Designing a nanobody against a RelE/ParE family toxin

Our target is a RelE/ParE family toxin from a type II toxin-antitoxin system of Actinomycetes, and the sequence may represent just one domain. The site is mostly helical, with a short loop, and it offers hydrophobic side chains flanked by charged and polar ones.

The target sequence is: MSDRYDLLVARPARRALTQELPIKIAMAVWELLDGALRNDPYRVGKPLRDPFVGQWVARRSSYRVRYRIDEDKHAVVVLDVRARADAYHPRRA

The starting nanobody is: DVQLVESGGGLVQPGGSLRLSCAASESISGILFLAWYRQGPGEQRELVAVIADSGKTDYADSVKGRFTISRDNAKNMVYLLMSNLRPEDTAVYYCNRVFGSPWGQGTQVTVSS

Predicted complex (target, then binder):
Amino acid sequence: MSDRYDLLVARPARRALTQELPIKIAMAVWELLDGALRNDPYRVGKPLRDPFVGQWVARRSSYRVRYRIDEDKHAVVVLDVRARADAYHPRRA
Amino acid sequence: DVQLVESGGGLVQPGGSLRLSCAASESISGILFLAWYRQGPGEQRELVAVIADSGKTDYADSVKGRFTISRDNAKNMVYLLMSNLRPEDTAVYYCNRVFGSPWGQGTQVTVSS
């Protein structure tokens, strides 16, 4: 069994979670980050290609999370968090 | 894990007010989301109010306009100011990190004439 990954949240992602996102979405994101993402970051998302090689994305119905996995530090670094299509308050195109 | 101890509950008449307190065993300044929950007899625990470390808040519809959550990072305290209390607010109230454990003992609030 592997230990859980440490969770590091970059400043833009922390700002999104605590200030920019609707709190209900932010809480759902936090559940993913502190749960499944720390347990198995390779399973919860998909790797990105050029120009973002080395980064990953996890998508859910109301949000997406961009992250990278630092195996040297046994940590997941959350780079960006965004709501999807204004899931709480839909916007017109 | 941060230990959180609730206090301030009691018996109050409908329309009355109470302030609940939650004392943390260590600094809360880095905790992203702190919340109050409540559990009535035979019911599941429900979220009542949440506060982010930015100060942003949200409330359950049933308590909006009547309850106010606040946090004092310097004192390691979270508060719930309850006003215009109703019998349906009767419950054990719990403070915790959002998706945190363990749960404290809670503090009983009873609203009765």

Every structure and binding outcome here is a prediction, with no measurement behind it. Numbering runs sequentially along each chain and follows no antibody scheme.

In the starting model, the binder's CDR1 places L32 and F33 against target W30. CDR2 lies along target T18 to I23, framework residue L47 rests on target M27, and CDR3 reaches target M27 and E31. Each step mutates the running best, which at first is this design.

We begin in CDR3 with F99N, which is predicted to bind better. The phenylalanine lay against target E31, whereas the asparagine makes a hydrogen bond to target D34. This edge of the site is acidic, so a small hydrogen-bond donor plausibly suits it better than an aromatic ring. We carry F99N forward.

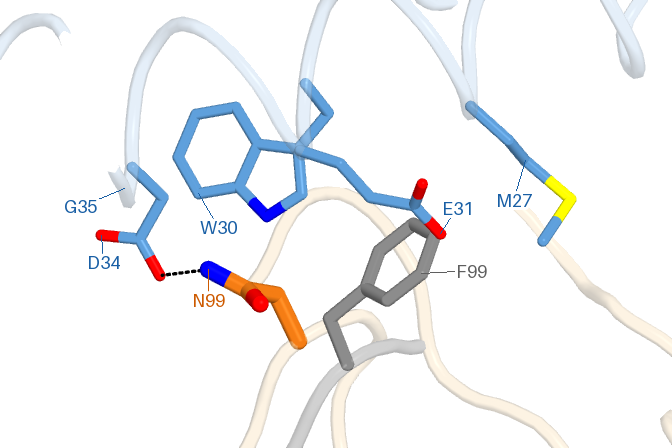
F99N is shown near target E31 and D34, with the old side chain gray, the new one orange and target residues blue. Dashes in these pictures mark polar contacts in a single prediction; the description keeps to bonds found in a majority of the models.

Next comes V50F in CDR2, and it is expected to reduce affinity sharply. Valine touches target I23 and M27, but phenylalanine keeps only I23. Neighboring contacts shift too, with binder F33 leaving target I23 and A26 for T18. The ring may be too large to fit without disturbing the surrounding packing. We keep valine.

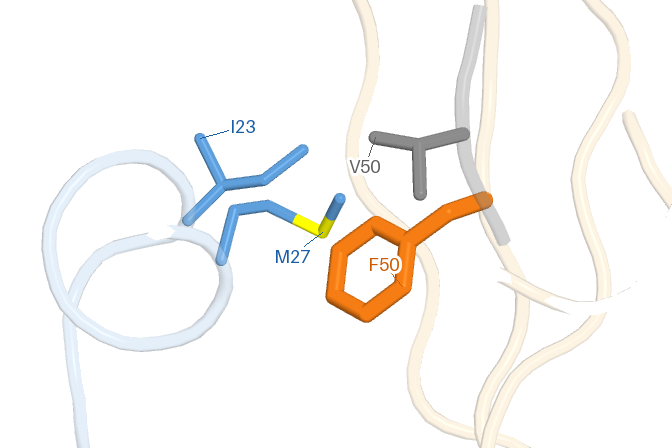
V50F is shown with target I23 and M27.

K56R, also in CDR2, leaves predicted binding about the same. Either side chain donates hydrogen bonds to the backbone of target Q19 and L21. Arginine adds some packing against Q19, while binder V50 loses touch with target I23. These long, basic residues seem to do much the same job, and the running best retains lysine.

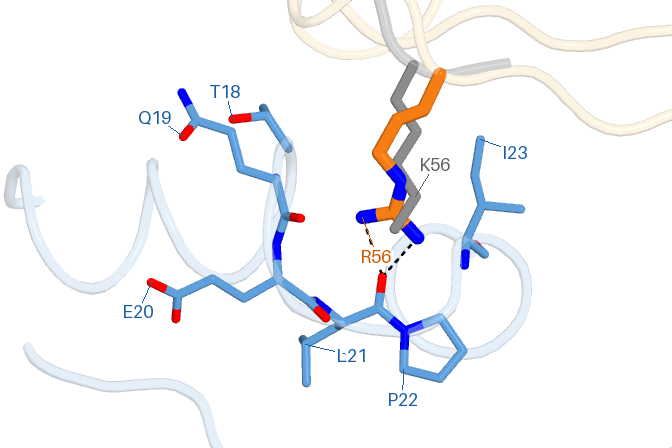
K56R appears beside target Q19, L21 and I23.

The pair F33L/D53A is expected to enhance affinity. In CDR1, leucine keeps the ring's contacts with target I23, A26 and W30 and adds M27, while binder L32 now reaches target L17. In CDR2, alanine gives up a salt bridge to target R14 and settles against T18. Improved hydrophobic packing may outweigh the lost charge pair, though we cannot credit either mutation alone. Both enter the running best.

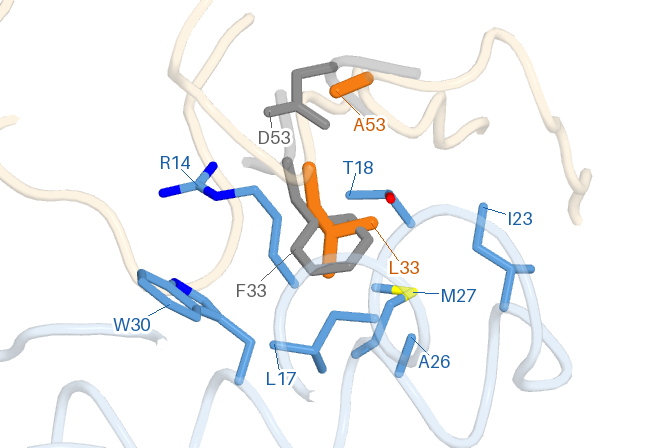
F33L/D53A is shown among target R14, T18, M27 and W30.

With V50I/D58Y, both in CDR2, the nanobody is predicted to bind far worse. Before the change, V50 touches target I23 and M27, and D58 also meets I23. Afterward, the binder cannot be placed reliably, so we have no new contacts to read. Crowding around I23 is one possible cause. Neither mutation is kept.

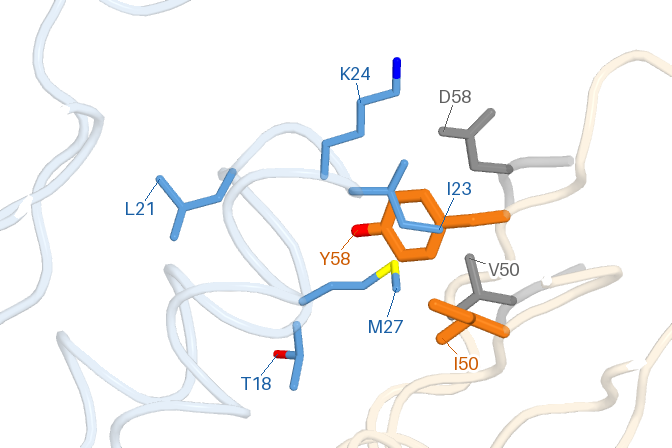
V50I/D58Y is drawn with target I23, K24 and M27.

Now we take L33M/A52L/K56R, which is predicted to bind better. Methionine holds on to target A26, M27 and W30 and trades I23 for L17. Leucine at 52 spans target T18 and I23, where alanine packed only against T18. Arginine keeps the hydrogen bond to the target's L21 backbone, loses the one to Q19, and lies along Q19 and I23.

There are losses elsewhere, as binder L32, V50 and A53 part from target L17, I23 and T18, respectively. The new side chains appear to take over that surface and may fill it better, although this step does not separate their contributions. All three are carried forward.

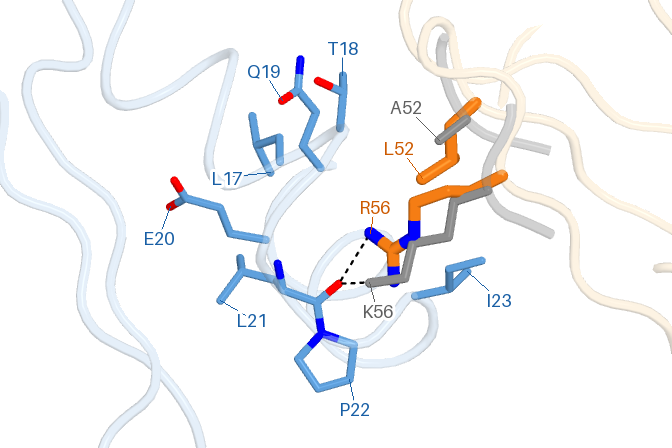
A52L and K56R are shown against target T18, Q19, L21 and I23.

For L52Y/D58N, we expect greatly reduced affinity. Both original residues touch target I23, with the leucine also meeting T18, and the variant has no dependable modelled position on the target. Tyrosine may be too bulky there, but the loss of charge at 58 could also matter. The running best stands.

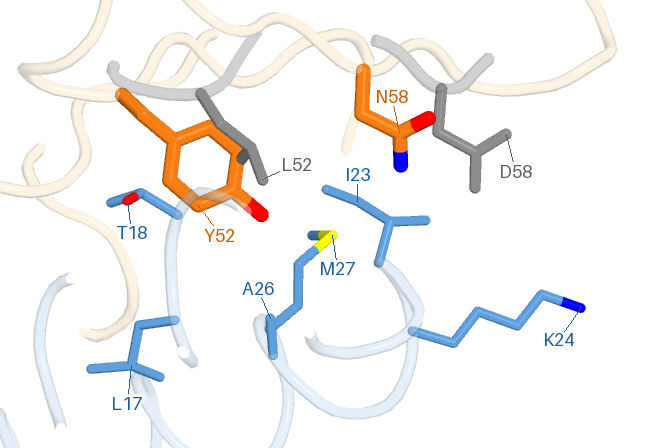
L52Y/D58N appears with target T18, I23 and K24.

S29D/L32F/R56Y is predicted to bind much worse. In the running best, S29 only grazes target R14, L32 sits against R14, T18 and W30, and R56 bonds to the target's L21 backbone. The variant's placement is too uncertain to interpret. Aromatic rings at those well-engaged positions, 32 and 56, are a reasonable suspect, but the cause is unresolved. We discard the set.

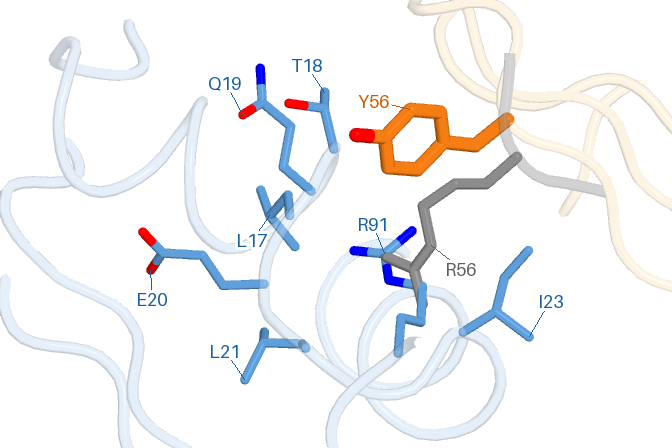
R56Y is shown near target Q19, L21 and I23.

The step M33Y/V50M/R56W is expected to reduce affinity substantially. Here the nanobody adopts a different pose. Y33 and M50 both lie against target W30, and their positions lose contact with M27. W56 leaves the region around target L21, bonds to the backbone of L7, and touches L7, V9 and W30. The larger side chains may not fit the earlier arrangement, and the new contacts apparently do not compensate. None of these mutations is kept.

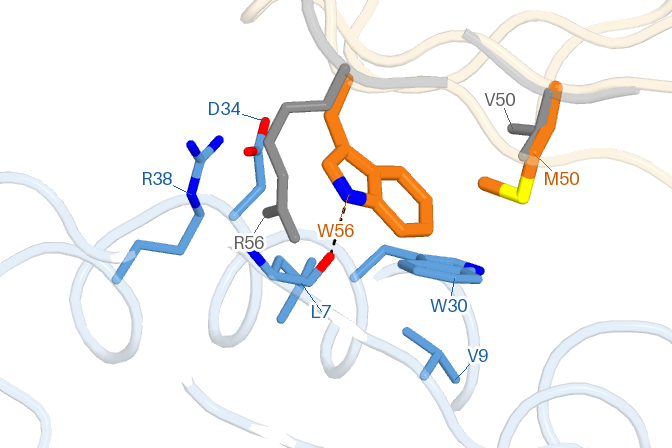
R56W and V50M are shown near target L7, V9 and W30, with the earlier binder superimposed on the variant's pose.

M33F/N99F restores two starting residues and is predicted to bind worse. Phenylalanine at 33 still meets target A26, M27 and W30 but misses L17. At 99, packing against target W30 and E31 replaces the hydrogen bond to D34. This agrees with the first step, though either change could contribute. We stay with M33 and N99.

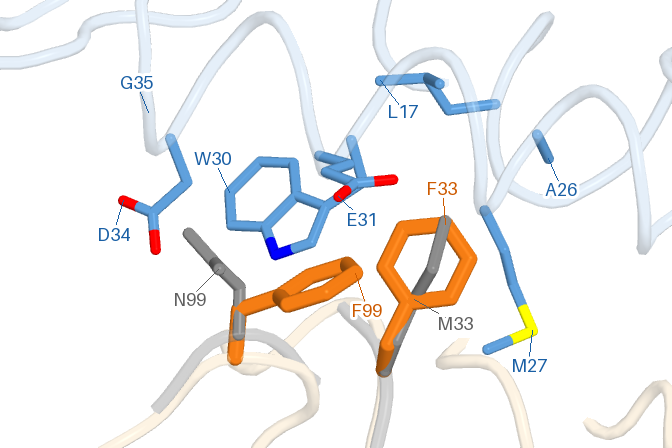
M33F/N99F is drawn with target L17, W30, E31 and D34.

Back in CDR2, S54F/R56F is expected to reduce affinity severely. The serine and arginine form hydrogen bonds to the target backbone at T18 and L21, respectively, and a phenylalanine side chain cannot do that. This offers a likely explanation, but there is no trustworthy model of the new complex to check it against. Both polar residues stay.

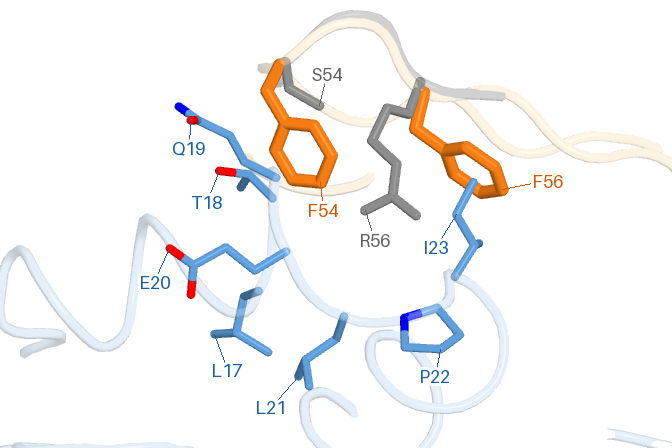
S54F/R56F is overlaid on the earlier design's pose, beside target T18, Q19 and L21.

With D58L/N99Q, the design is predicted to bind worse. Leucine retains contact with target I23 and adds K24. Glutamine touches target E31 and D34 but lacks asparagine's hydrogen bond to D34. Its extra methylene may put the amide out of position, although removing the aspartate could share the blame. We keep neither mutation.

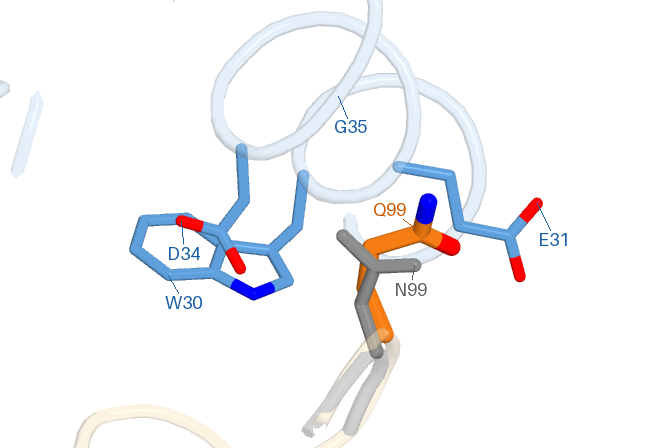
N99Q appears alongside target W30, E31 and D34.

The single reversion L52A is predicted to bind far worse. Leucine rests against target T18 and I23, which alanine scarcely reaches. Other contacts appear, including a salt bridge from binder R97 to target D34, yet they do not make up the difference. Because this mutation comes alone, it shows that L52 matters in the current design, probably by filling the space between T18 and I23. Leucine stays.

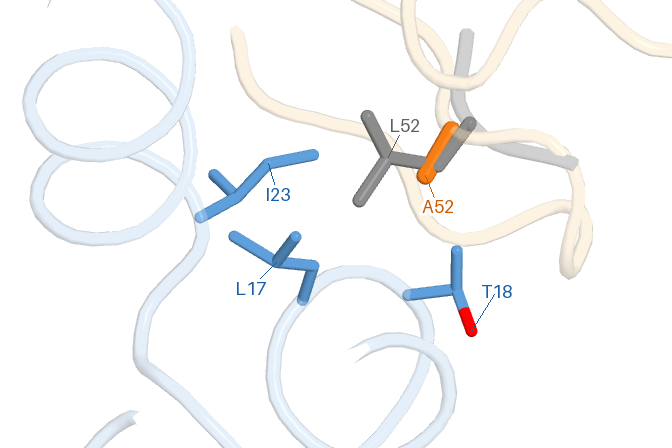
L52A is shown with target L17, T18 and I23.

T57A/N99P is expected to reduce affinity by a wide margin. Position 57 in CDR2 only brushes target I23, before and after. Proline at 99 lies against target W30 and D34 but cannot donate a hydrogen bond. Farther away, binder L32, S54 and R56 lose packing against target R14, T18 and Q19, respectively. Proline's rigid backbone might alter how the nanobody sits, though an effect of T57A cannot be excluded. The pair is dropped.

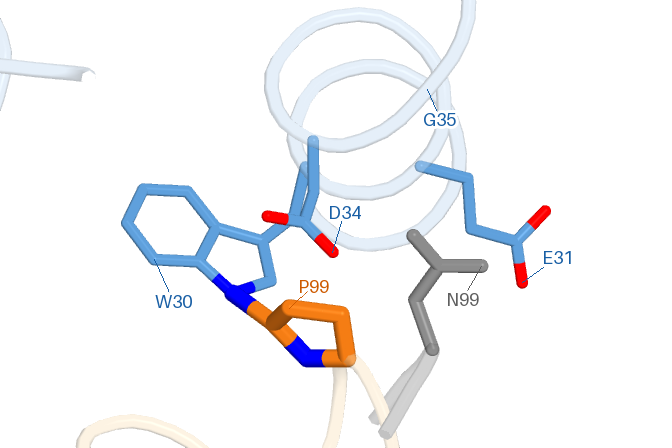
N99P is drawn near target W30, E31 and D34.

We turn to L32T/R56Y/D58Y, which is predicted to bind much worse. It shortens the leucine that meets target R14, T18 and W30, and puts tyrosines in place of residues that touch I23. No reliable binding geometry emerges. Lost packing, crowding, or the absence of arginine's bond to target L21 might each play a part. The running best is unchanged.

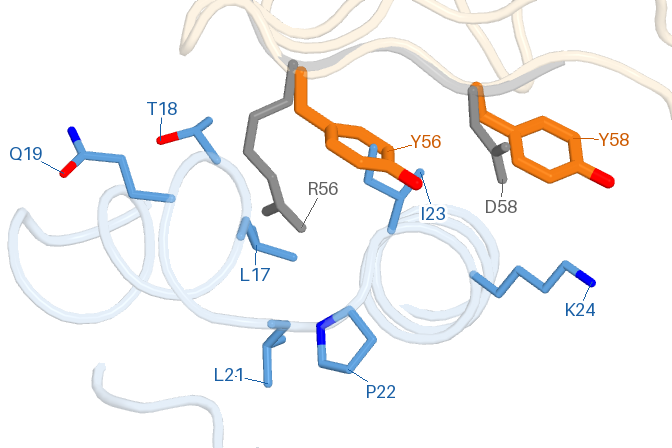
R56Y and D58Y are overlaid on the earlier design's pose, near target L21, I23 and K24.

G30D in CDR1 has essentially no effect on expected affinity. An aspartate near target R14 might suggest a salt bridge, but like the glycine it makes only glancing contact. Opposite charges evidently need more than rough proximity to help. We retain glycine.

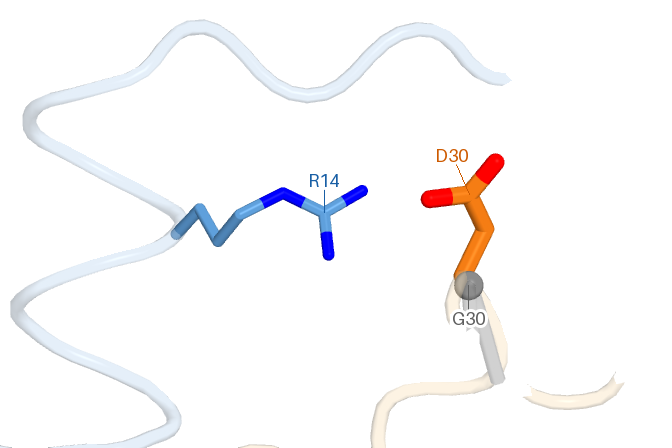
G30D is shown beside target R14.

S29T/V50D/T57L is expected to reduce affinity greatly. Binder S29 and T57 lie at the fringe, near target R14 and I23, whereas V50 rests on M27. The variant cannot be positioned with confidence. Placing a charge against that hydrophobic patch is a plausible cost, but V50D is not tested alone. These mutations are left behind.

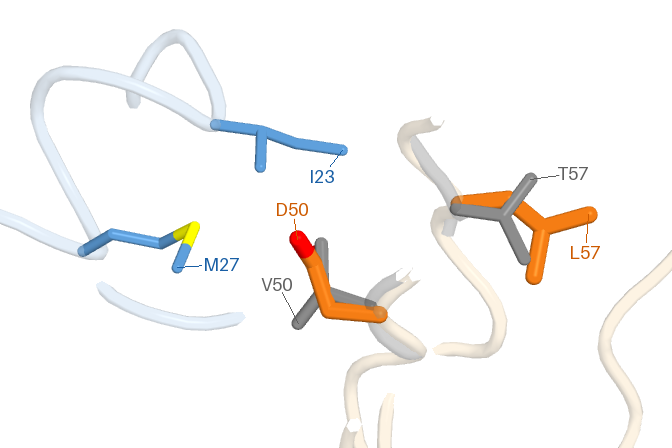
V50D and T57L are overlaid on the earlier design's pose, with target I23 and M27.

With G30L/L32P/R56H, the nanobody is predicted to bind far worse. L30 gains a backbone hydrogen bond to target R14, but proline at 32 loses R14 and T18, keeping only W30. Histidine loses the bond to target L21 and just skims T18 and I23. In CDR3, the backbone hydrogen bond to target W30 passes from V98 to R97, which also comes close to the like charge of target R38. Thinner packing and repulsion may both contribute, and the set is not kept.

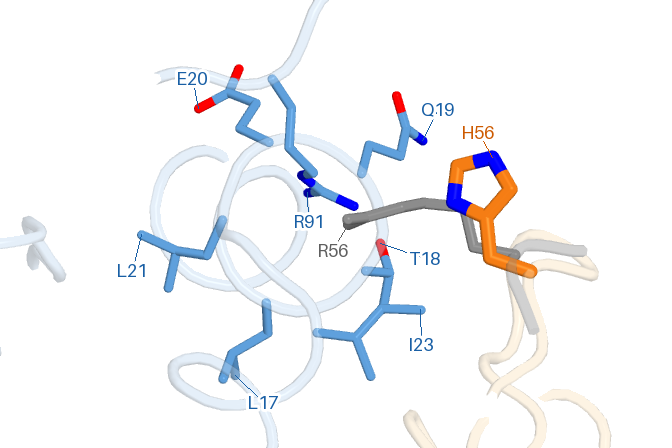
R56H appears with target T18, L21 and I23.

The overall best design therefore carries F33M/A52L/D53A/K56R/F99N. It is predicted to bind far better than the starting nanobody, and its interface is modelled with confidence.

Its sequence is: DVQLVESGGGLVQPGGSLRLSCAASESISGILMLAWYRQGPGEQRELVAVILASGRTDYADSVKGRFTISRDNAKNMVYLLMSNLRPEDTAVYYCNRVNGSPWGQGTQVTVSS

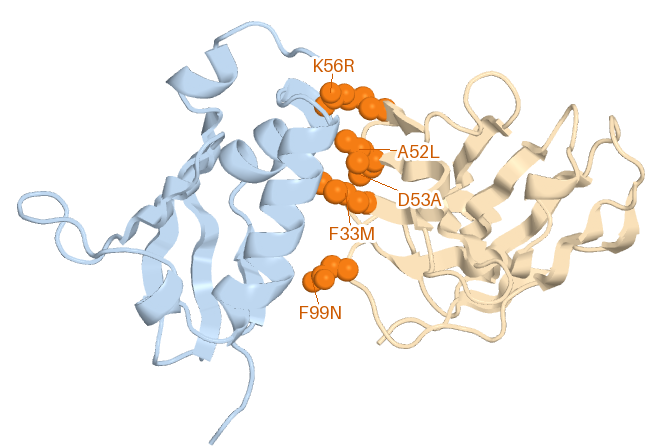
The whole final complex is shown with the target pale blue, the binder pale orange and the side chains that differ from the start as orange spheres.

So what does this target want from a binder? At the center, the predictions favor aliphatic side chains of moderate size. Binder L32 and M33 gather around target W30, while L47, V50 and V98 cover M27. Binder L52 bridges target T18 and I23, and D58 also borders I23. The clearest evidence on size comes from single mutations: position 52 favors leucine over alanine, and position 50 favors valine over phenylalanine.

Around that center, the predictions favor well-placed hydrogen-bond donors: serine at 54 for the target's T18 backbone, arginine or lysine at 56 for its L21 backbone, and asparagine at 99 for D34. The starting salt bridge to target R14 appears dispensable. They disfavor aromatic rings along the contact face of CDR2, a charge at 50, and proline at 32 or 99, although most of those warnings rest on combined mutations.